Designing an antibody Fv against a bacterial GIY-YIG protein

The target is a bacterial GIY-YIG domain-containing protein. The site lies mainly on its C-terminal helices, with contributions from nearby loops and strands.

Target sequence: MSDKECQNCNPASDDGAWHVYLVRCADGTLYCGIARDVARRLAQHNGLLSGGARYTRGRRPVVLEASLACSSRPEALRLEARVKKMARYDKLAFFSSSRKS

Starting Fv: VH: QVQLQQSGPRLVRPSQTLSLTCAISGDSIDSDGVSWSWIRQSPSRGLEWLGRTFVFFGPLNDYAVSVKSRITVNPDTSRNQFTLQLNSVTPEDTALYYCARRQSGIEGGRPVAKDYWGQGTLVTVSS VL: QSALTQPASVSGSPGQSITISCTGTSSDVGNFDAVNWYQQHPDKAPKVLLYEVSKRPSGVSSRFSGSKSGNTASLTISGLQAEDQADYHCSSLDSSIQPVFGGGTKLTVL

In silico complex, binder last:
């Protein structure tokens, strides 16, 4: 299935890649999600655009801590699920390590 | 259950490379959300984090600024172990070296910490 | 590495409460809720007591509690016992999101 390797490289989307991102909420907690356009997604979380998340709605403003481009949407979904289970320290450490690798 | 077993030389000459191995049993090096670290301890500097690797989505490495030019952490999934290489050592690198597994989080609504440390290896750097 | 400041030693008698401070900056302790505390007995590896400032893992006595105010985190040990005699280390993430440790505190139980 050679087209599977390229399905997540959609060049017609905002930047063509799916990202797993980490935001810090006003209460100090972290929220992890996926998006192709992280800046737009952040605006949704902060109520500047419609379509935010229930978790972040009560914890505005949220600030982007980090993001990581993934090779596909399935990879981004799998990574998001793994990251959500981490403690705050480990979430921050993971994204920091990804920037430096 | 999880055990980290360290091995490597205990005496290293200045300018040589310090190499240590951390073998993992009771867990897999690529377990989800787990990082693997090297930390050292000396009387003058206390505990000092040296570097880490995440293997489950990677490897993704990060190294302390103080050693960044000299350090490599290499995971080896086939042997379920990871290594420290520290180049160009001086007597200031004399320390007790630990490897450690780090995973903390929430399971079933309760805090858990699945942190395990190796037994420690005292490495002396001297002529 | 940034210096997190801990007292070099503290002491207390059995049954008392003691508090160990860990002071950093607004870029580390004050910026992240990522302070950990470790207990280290002689000739042993450190063992995590608390993570994320105040979260106590299963198997750690409820006598250990943690808090943070501004740039200072605190470990409190209530009902002090002889086996609490150990070194205590704090850590935080620094502005580069790397772990830094305090200098350690030797607790003596009198």
């Amino acid at each position: 299935m050679s087209d599977k390797e390229c399905q997540n490289c959609n060049p017609a989307s905002d930047d063509g890649a799916w990202h797993v991102y980490l935001v810090r909420c006003a209460d100090g907690t972290l929220y992890c999600g996926i998006a192709r356009d992280v800046a737009r997604r952040l605006a949704q979380h902060n109520g500047l655009l419609s379509g935010g998340a229930r978790y972040t709605r009560g914890r505005r403003p949220v600030v982007l801590e980090a993001s990581l481009a993934c090779s596909s949407r399935p990879e981004a979904l799998r990574l998001e699920a793994r990251v959500k289970k981490m403690a705050r320290y480990d979430k921050l450490a993971f994204f920091s390590s990804s920037r430096k690798s | 259950q999880v055990q980290l077993q360290q091995s490597g030389p205990r005496l290293v000459r200045p300018s040589q490379t310090l190499s240590l191995t951390c073998a993992i049993s009771g867990d897999s090096i690529d377990s989800d959300g787990v990082s693997w670290s090297w930390i050292r301890q000396s009387p003058s500097r206390g505990l000092e984090w040296l570097g880490r690797t995440f293997v489950f989505f990677g490897p993704l490495n990060d190294y302390a600024v103080s050693v960044k030019s000299r350090i490599t952490v290499n995971p080896d999934t086939s042997r379920n172990q990871f290594t420290l290489q520290l180049n160009s050592v001086t007597p200031e690198d004399t320390a007790l070296y630990y490897c450690a597994r780090r995973q903390s989080g929430i399971e079933g609504g309760r805090p858990v910490a699945k942190d395990y440390w190796g037994q420690g290896t005292l490495v002396t750097v001297s002529s | 590495q940034s210096a997190l400041t801990q007292p070099a030693s503290v002491s207390g008698s059995p049954g008392q409460s003691i508090t160990i401070s860990c002071t950093g900056t607004s870029s580390d302790v004050g910026n992240f809720d990522a302070v950990n505390w470790y207990q280290q007995h002689p000739d042993k590896a450190p063992k995590v007591l608390l993570y994320e400032v105040s979260k106590r893992p299963s198997g750690v006595s409820s006598r250990f509690s943690g808090s943070k105010s501004g740039n200072t985190a605190s470990l409190t040990i209530s009902g002090l016992q002889a086996e609490d005699q150990a070194d205590y280390h704090c850590s935080s993430l620094d502005s580069s999101i790397q772990p830094v440790f305090g200098g350690g505190t030797k607790l003596t139980v009198l």

Binder residues carry H: or L: for the heavy or light chain, target residues have no prefix, and numbering is sequential along each chain. Every structure and binding outcome here is a prediction, with no experimental measurement behind it. Each variant is made from the current lead and compared with it, beginning with the starting Fv.

1. What happens when we combine H:G33V in CDR-H1 with H:F54G in CDR-H2? The variant is expected to be a much weaker binder. In the current lead, H:G33 only grazes M86, while the H:F54 ring rests on A93, F94 and S97. The variant has no reliable pose. Removing the ring could leave a cavity, and valine could crowd its neighbours, but we cannot separate the two effects.

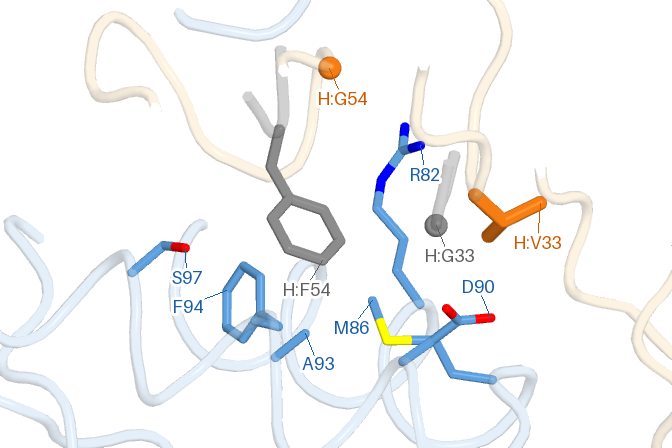
H:F54G and H:G33V near R82, M86, A93, F94 and S97, with old side chains in gray, new ones in orange and target residues in blue. Dashes in these pictures mark polar contacts in a single prediction; the text counts only contacts that most of the models share.

2. How does serine fare in CDR-H2, as H:F57S? We expect a far weaker binder. The phenylalanine lies against L68, E75, L79 and F94, a largely hydrophobic patch, and with serine the Fv cannot be placed with confidence. A small polar side chain probably leaves that patch uncovered.

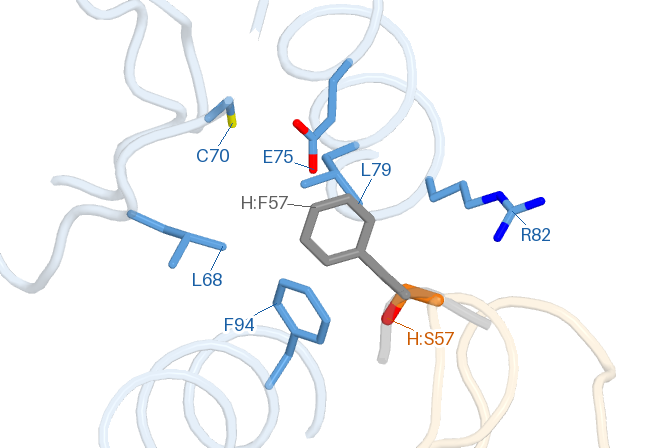
H:F57S with target residues L68, E75, L79 and F94.

3. And if we make H:S104V in CDR-H3? This too is expected to be a much weaker binder. H:S104 uses its backbone to hydrogen-bond to D90 and to the backbone of A87. Valine has the same backbone groups, so perhaps its branched side chain disturbs the loop's fit, though there is no dependable pose to check this against.

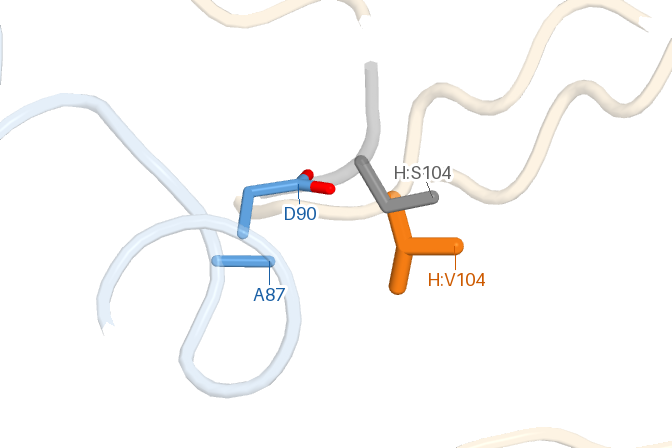
H:S104V beside target residues A87 and D90.

4. What do L:F32R in CDR-L1 and L:E52L in CDR-L2 do together? A far weaker binder is predicted, so the starting Fv remains the current lead. L:F32 sits against L92, while L:E52 contacts A87 and holds R88 through a salt bridge and a hydrogen bond to its backbone. No convincing complex emerges for the variant. Either putting charge beside a leucine or taking an arginine's acidic partner away could be responsible.

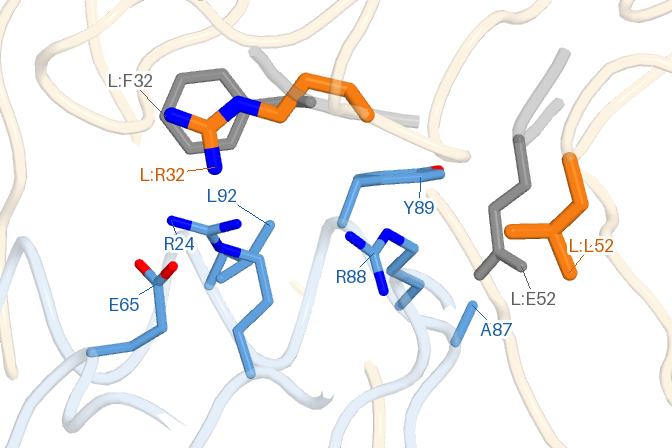
L:F32R and L:E52L with target residues R24, A87, R88 and L92.

5. Suppose we return to CDR-H1 with H:G33S alone: what follows? The variant is expected to be a stronger binder and becomes the current lead. Where glycine hardly reached M86, serine packs against it and hydrogen-bonds to the backbone of R82. Elsewhere, H:R102 gains packing against D90 and L:F32 against R24, while H:S104 loses its hydrogen bond to D90. Serine seems small enough to fit the gap while offering the target backbone a polar partner.

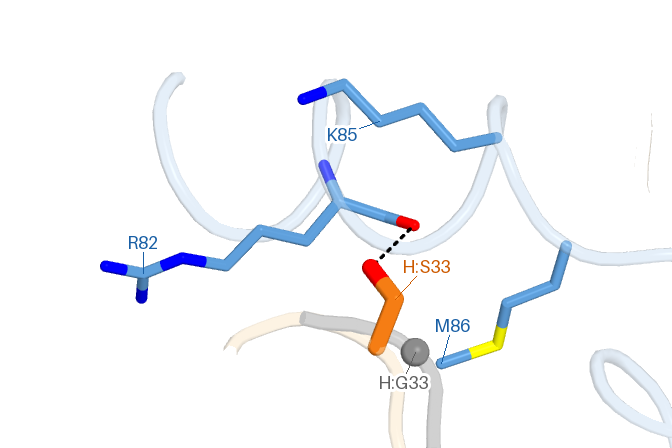
H:G33S with target residues R82, K85 and M86.

6. Does a negative charge in CDR-H3, from H:I106E, make a difference? Predicted binding is essentially unchanged, and the replacement is not kept. Isoleucine and glutamate both merely brush K85, and the contact between L:F32 and R24 disappears. Glutamate can pair with lysine, but no salt bridge forms here, perhaps because the position is too peripheral.

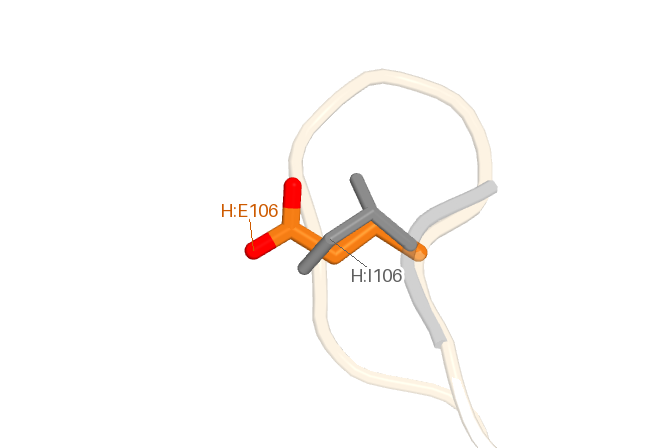
H:I106E, with no target residue near enough to be drawn.

7. What comes of exchanging one hydrophobic residue for another with H:F54I? The expectation is a much weaker binder. The ring lay across A93, F94 and S97, and the isoleucine variant yields no trustworthy pose. This time the position is changed alone, and the result suggests that hydrophobicity is not enough: the ring's reach or flat shape probably matters.

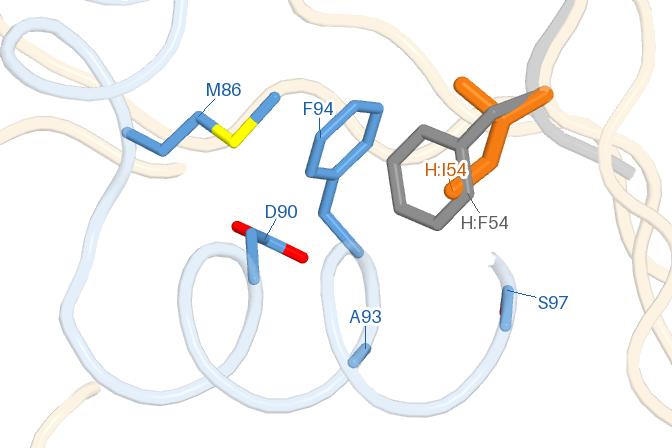
H:F54I laid onto the earlier design's pose, with target residues A93, F94 and S97.

8. How about H:D32Q in CDR-H1 along with L:E52M? Together they are expected to make a far weaker binder. In the current lead, H:D32 forms a salt bridge with R82, and L:E52 forms one with R88. Both replacements are neutral, and the variant's placement is uncertain. Lost charge pairing is a plausible cause, but we cannot say which side matters more.

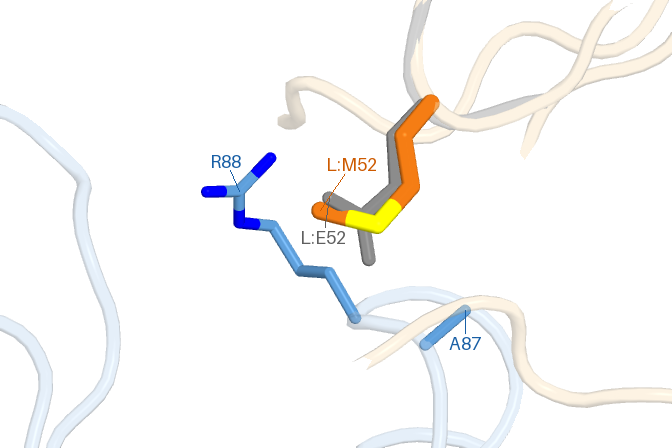
L:E52M laid onto the earlier design's pose, with target residues A87 and R88.

9. Where does H:F57L take us? It leads to what is expected to be a much weaker binder. Leucine is hydrophobic, yet no credible pose replaces the one in which phenylalanine spans L68, E75, L79 and F94. Taken with the serine result, this suggests that the patch calls for a broad aromatic surface.

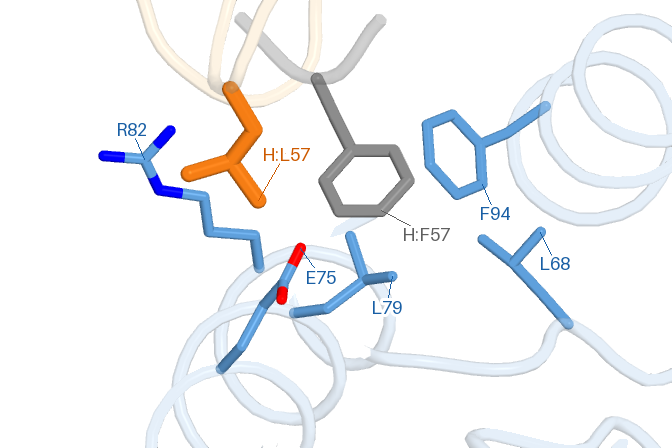
H:F57L with target residues L68, E75, L79 and F94.

10. What is the effect of H:L60N in CDR-H2 plus L:D33E in CDR-L1? This variant is expected to be a weaker binder. Asparagine keeps leucine's contacts with S97, S98 and S101 but gives up F94. L:E33 still lies against R88, without the backbone hydrogen bond that L:D33 made. H:F57 also leaves L68, and R24 loses its packing with L:F32 and its bond to the L:N31 backbone. Small losses on both chains may add up, and neither replacement can be singled out.

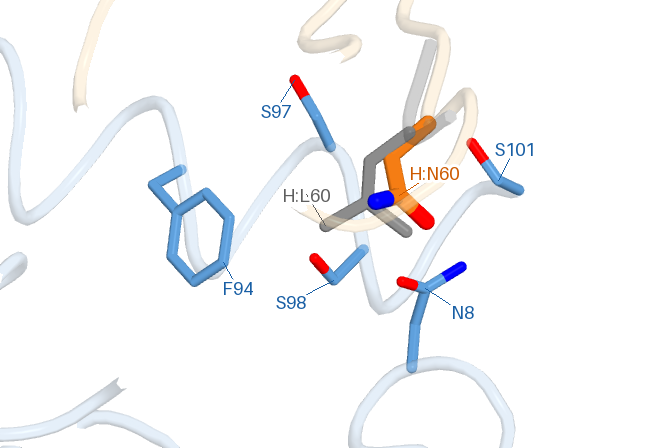
H:L60N with target residues F94, S97, S98 and S101.

11. What if H:F57Q is paired with L:Q98W in CDR-L3? A much weaker binder is expected. L:Q98 scarcely meets K100, whereas H:F57 covers the patch around L79 and F94, and the variant has no well-defined pose. Losing the ring would fit the serine and leucine results, although the bulky tryptophan may also contribute.

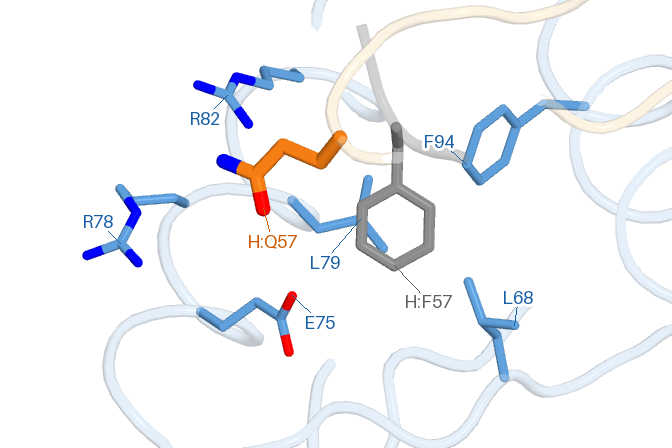
H:F57Q laid onto the earlier design's pose, with target residues L68, E75, L79 and F94.

12. How do the neighbouring CDR-H2 replacements H:L60F and H:N61K fare? We expect a stronger binder, and both join H:G33S in the current lead. Phenylalanine retains leucine's contacts with F94, S97, S98 and S101 and also reaches L68. Lysine makes the same backbone hydrogen bond to S101 as asparagine did. Wider hydrophobic coverage is a reasonable explanation, but neither replacement is tested alone, so the gain belongs to the pair.

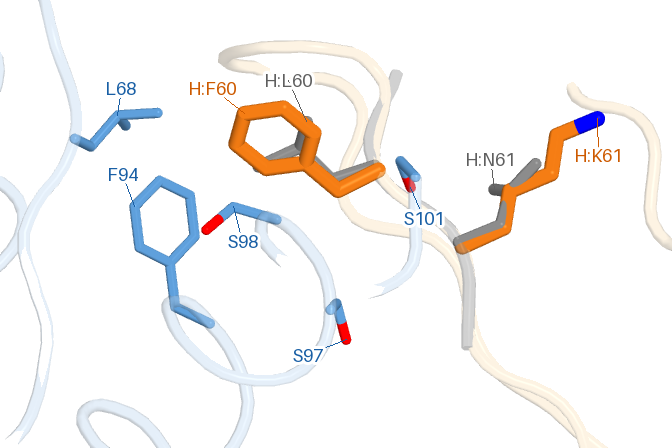
H:L60F and H:N61K with target residues L68, F94, S97, S98 and S101.

13. What would you predict for H:S33P with H:F60R? The result is expected to be a far weaker binder. Proline contacts R82, M86 and F94 but lacks serine's hydrogen bond. Arginine bonds to the F94 backbone and reaches R99, while letting go of L68 and S101. Elsewhere H:R52 gains a hydrogen bond to S96, but H:D32 no longer packs against R82, and framework residue H:D62 loses its packing and salt bridge with K100. The new contacts apparently fail to repay these losses, whichever replacement causes them.

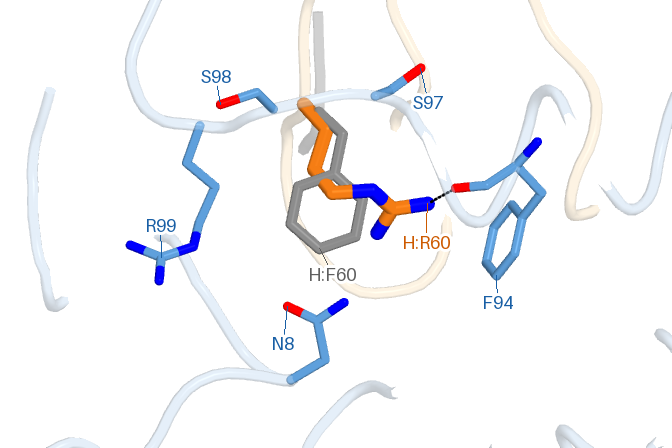
H:F60R, with the old binder laid onto the new pose, near target residues F94, S97, S98 and R99.

14. What happens when CDR-H3 trades one positive residue for another in H:R102K? The prediction is a much weaker binder. Arginine lies against Y89 and D90 and forms a salt bridge with the latter, whereas lysine gives no reliable complex. Charge alone seems insufficient, perhaps because the flat guanidinium group can both pack against a ring and engage a carboxylate.

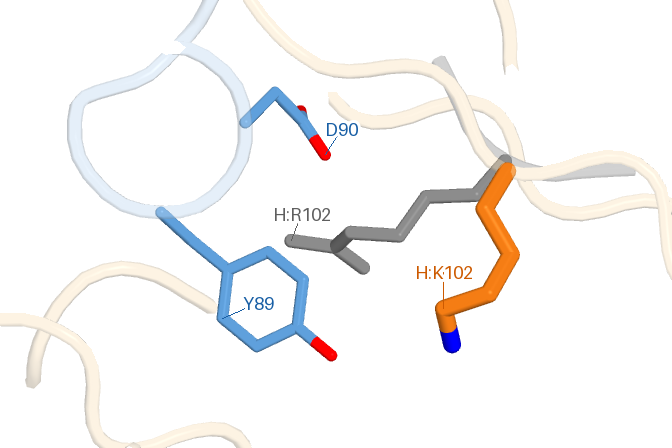
H:R102K laid onto the earlier design's pose, with target residues Y89 and D90.

15. And what about an aromatic residue there, H:R102Y? Again we expect a far weaker binder, and the current lead stands. Tyrosine could in principle pack against Y89, but it cannot form arginine's salt bridge with D90, and the Fv is not confidently positioned. Alongside lysine, this suggests that the position needs both shape and charge.

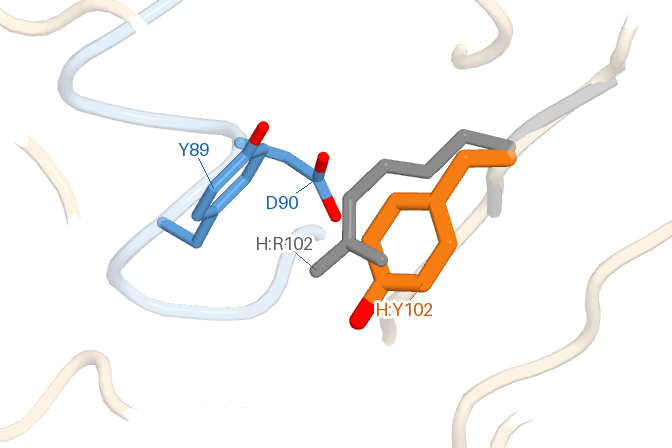
H:R102Y laid onto the earlier design's pose, with target residues Y89 and D90.

The best design is variant 12, carrying H:G33S, H:L60F and H:N61K. It is expected to be a much stronger binder than the starting Fv, and its interface is predicted with moderate confidence.

Final sequence: VH: QVQLQQSGPRLVRPSQTLSLTCAISGDSIDSDSVSWSWIRQSPSRGLEWLGRTFVFFGPFKDYAVSVKSRITVNPDTSRNQFTLQLNSVTPEDTALYYCARRQSGIEGGRPVAKDYWGQGTLVTVSS VL: QSALTQPASVSGSPGQSITISCTGTSSDVGNFDAVNWYQQHPDKAPKVLLYEVSKRPSGVSSRFSGSKSGNTASLTISGLQAEDQADYHCSSLDSSIQPVFGGGTKLTVL

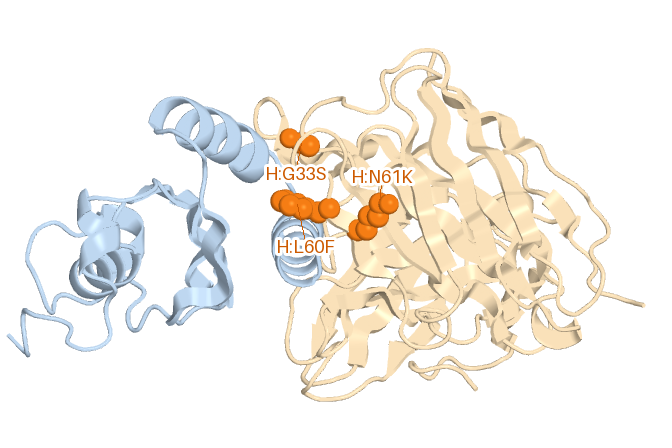
The whole final complex, with the target in pale blue, the binder in pale orange and side chains that differ from the start as orange spheres.

So what does this target want from a binder? The predictions favor an aromatic CDR-H2 gathered around F94, with phenylalanine at H:54 and H:57, and arginine at H:102 facing Y89 and D90. They favor serine at H:33, where it can bond to the R82 backbone, and serine over valine at H:104, beside A87. Phenylalanine at H:60, extending toward L68, is favored in combination with lysine at H:61.

They also lean toward keeping the acidic H:D32, H:D62 and L:E52 opposite R82, K100 and R88, although that evidence comes only from paired replacements. What they disfavor is shrinking the central rings or making them polar, and assuming that a similar side chain will do: isoleucine at H:54, leucine at H:57 and lysine at H:102 each carry a large predicted cost.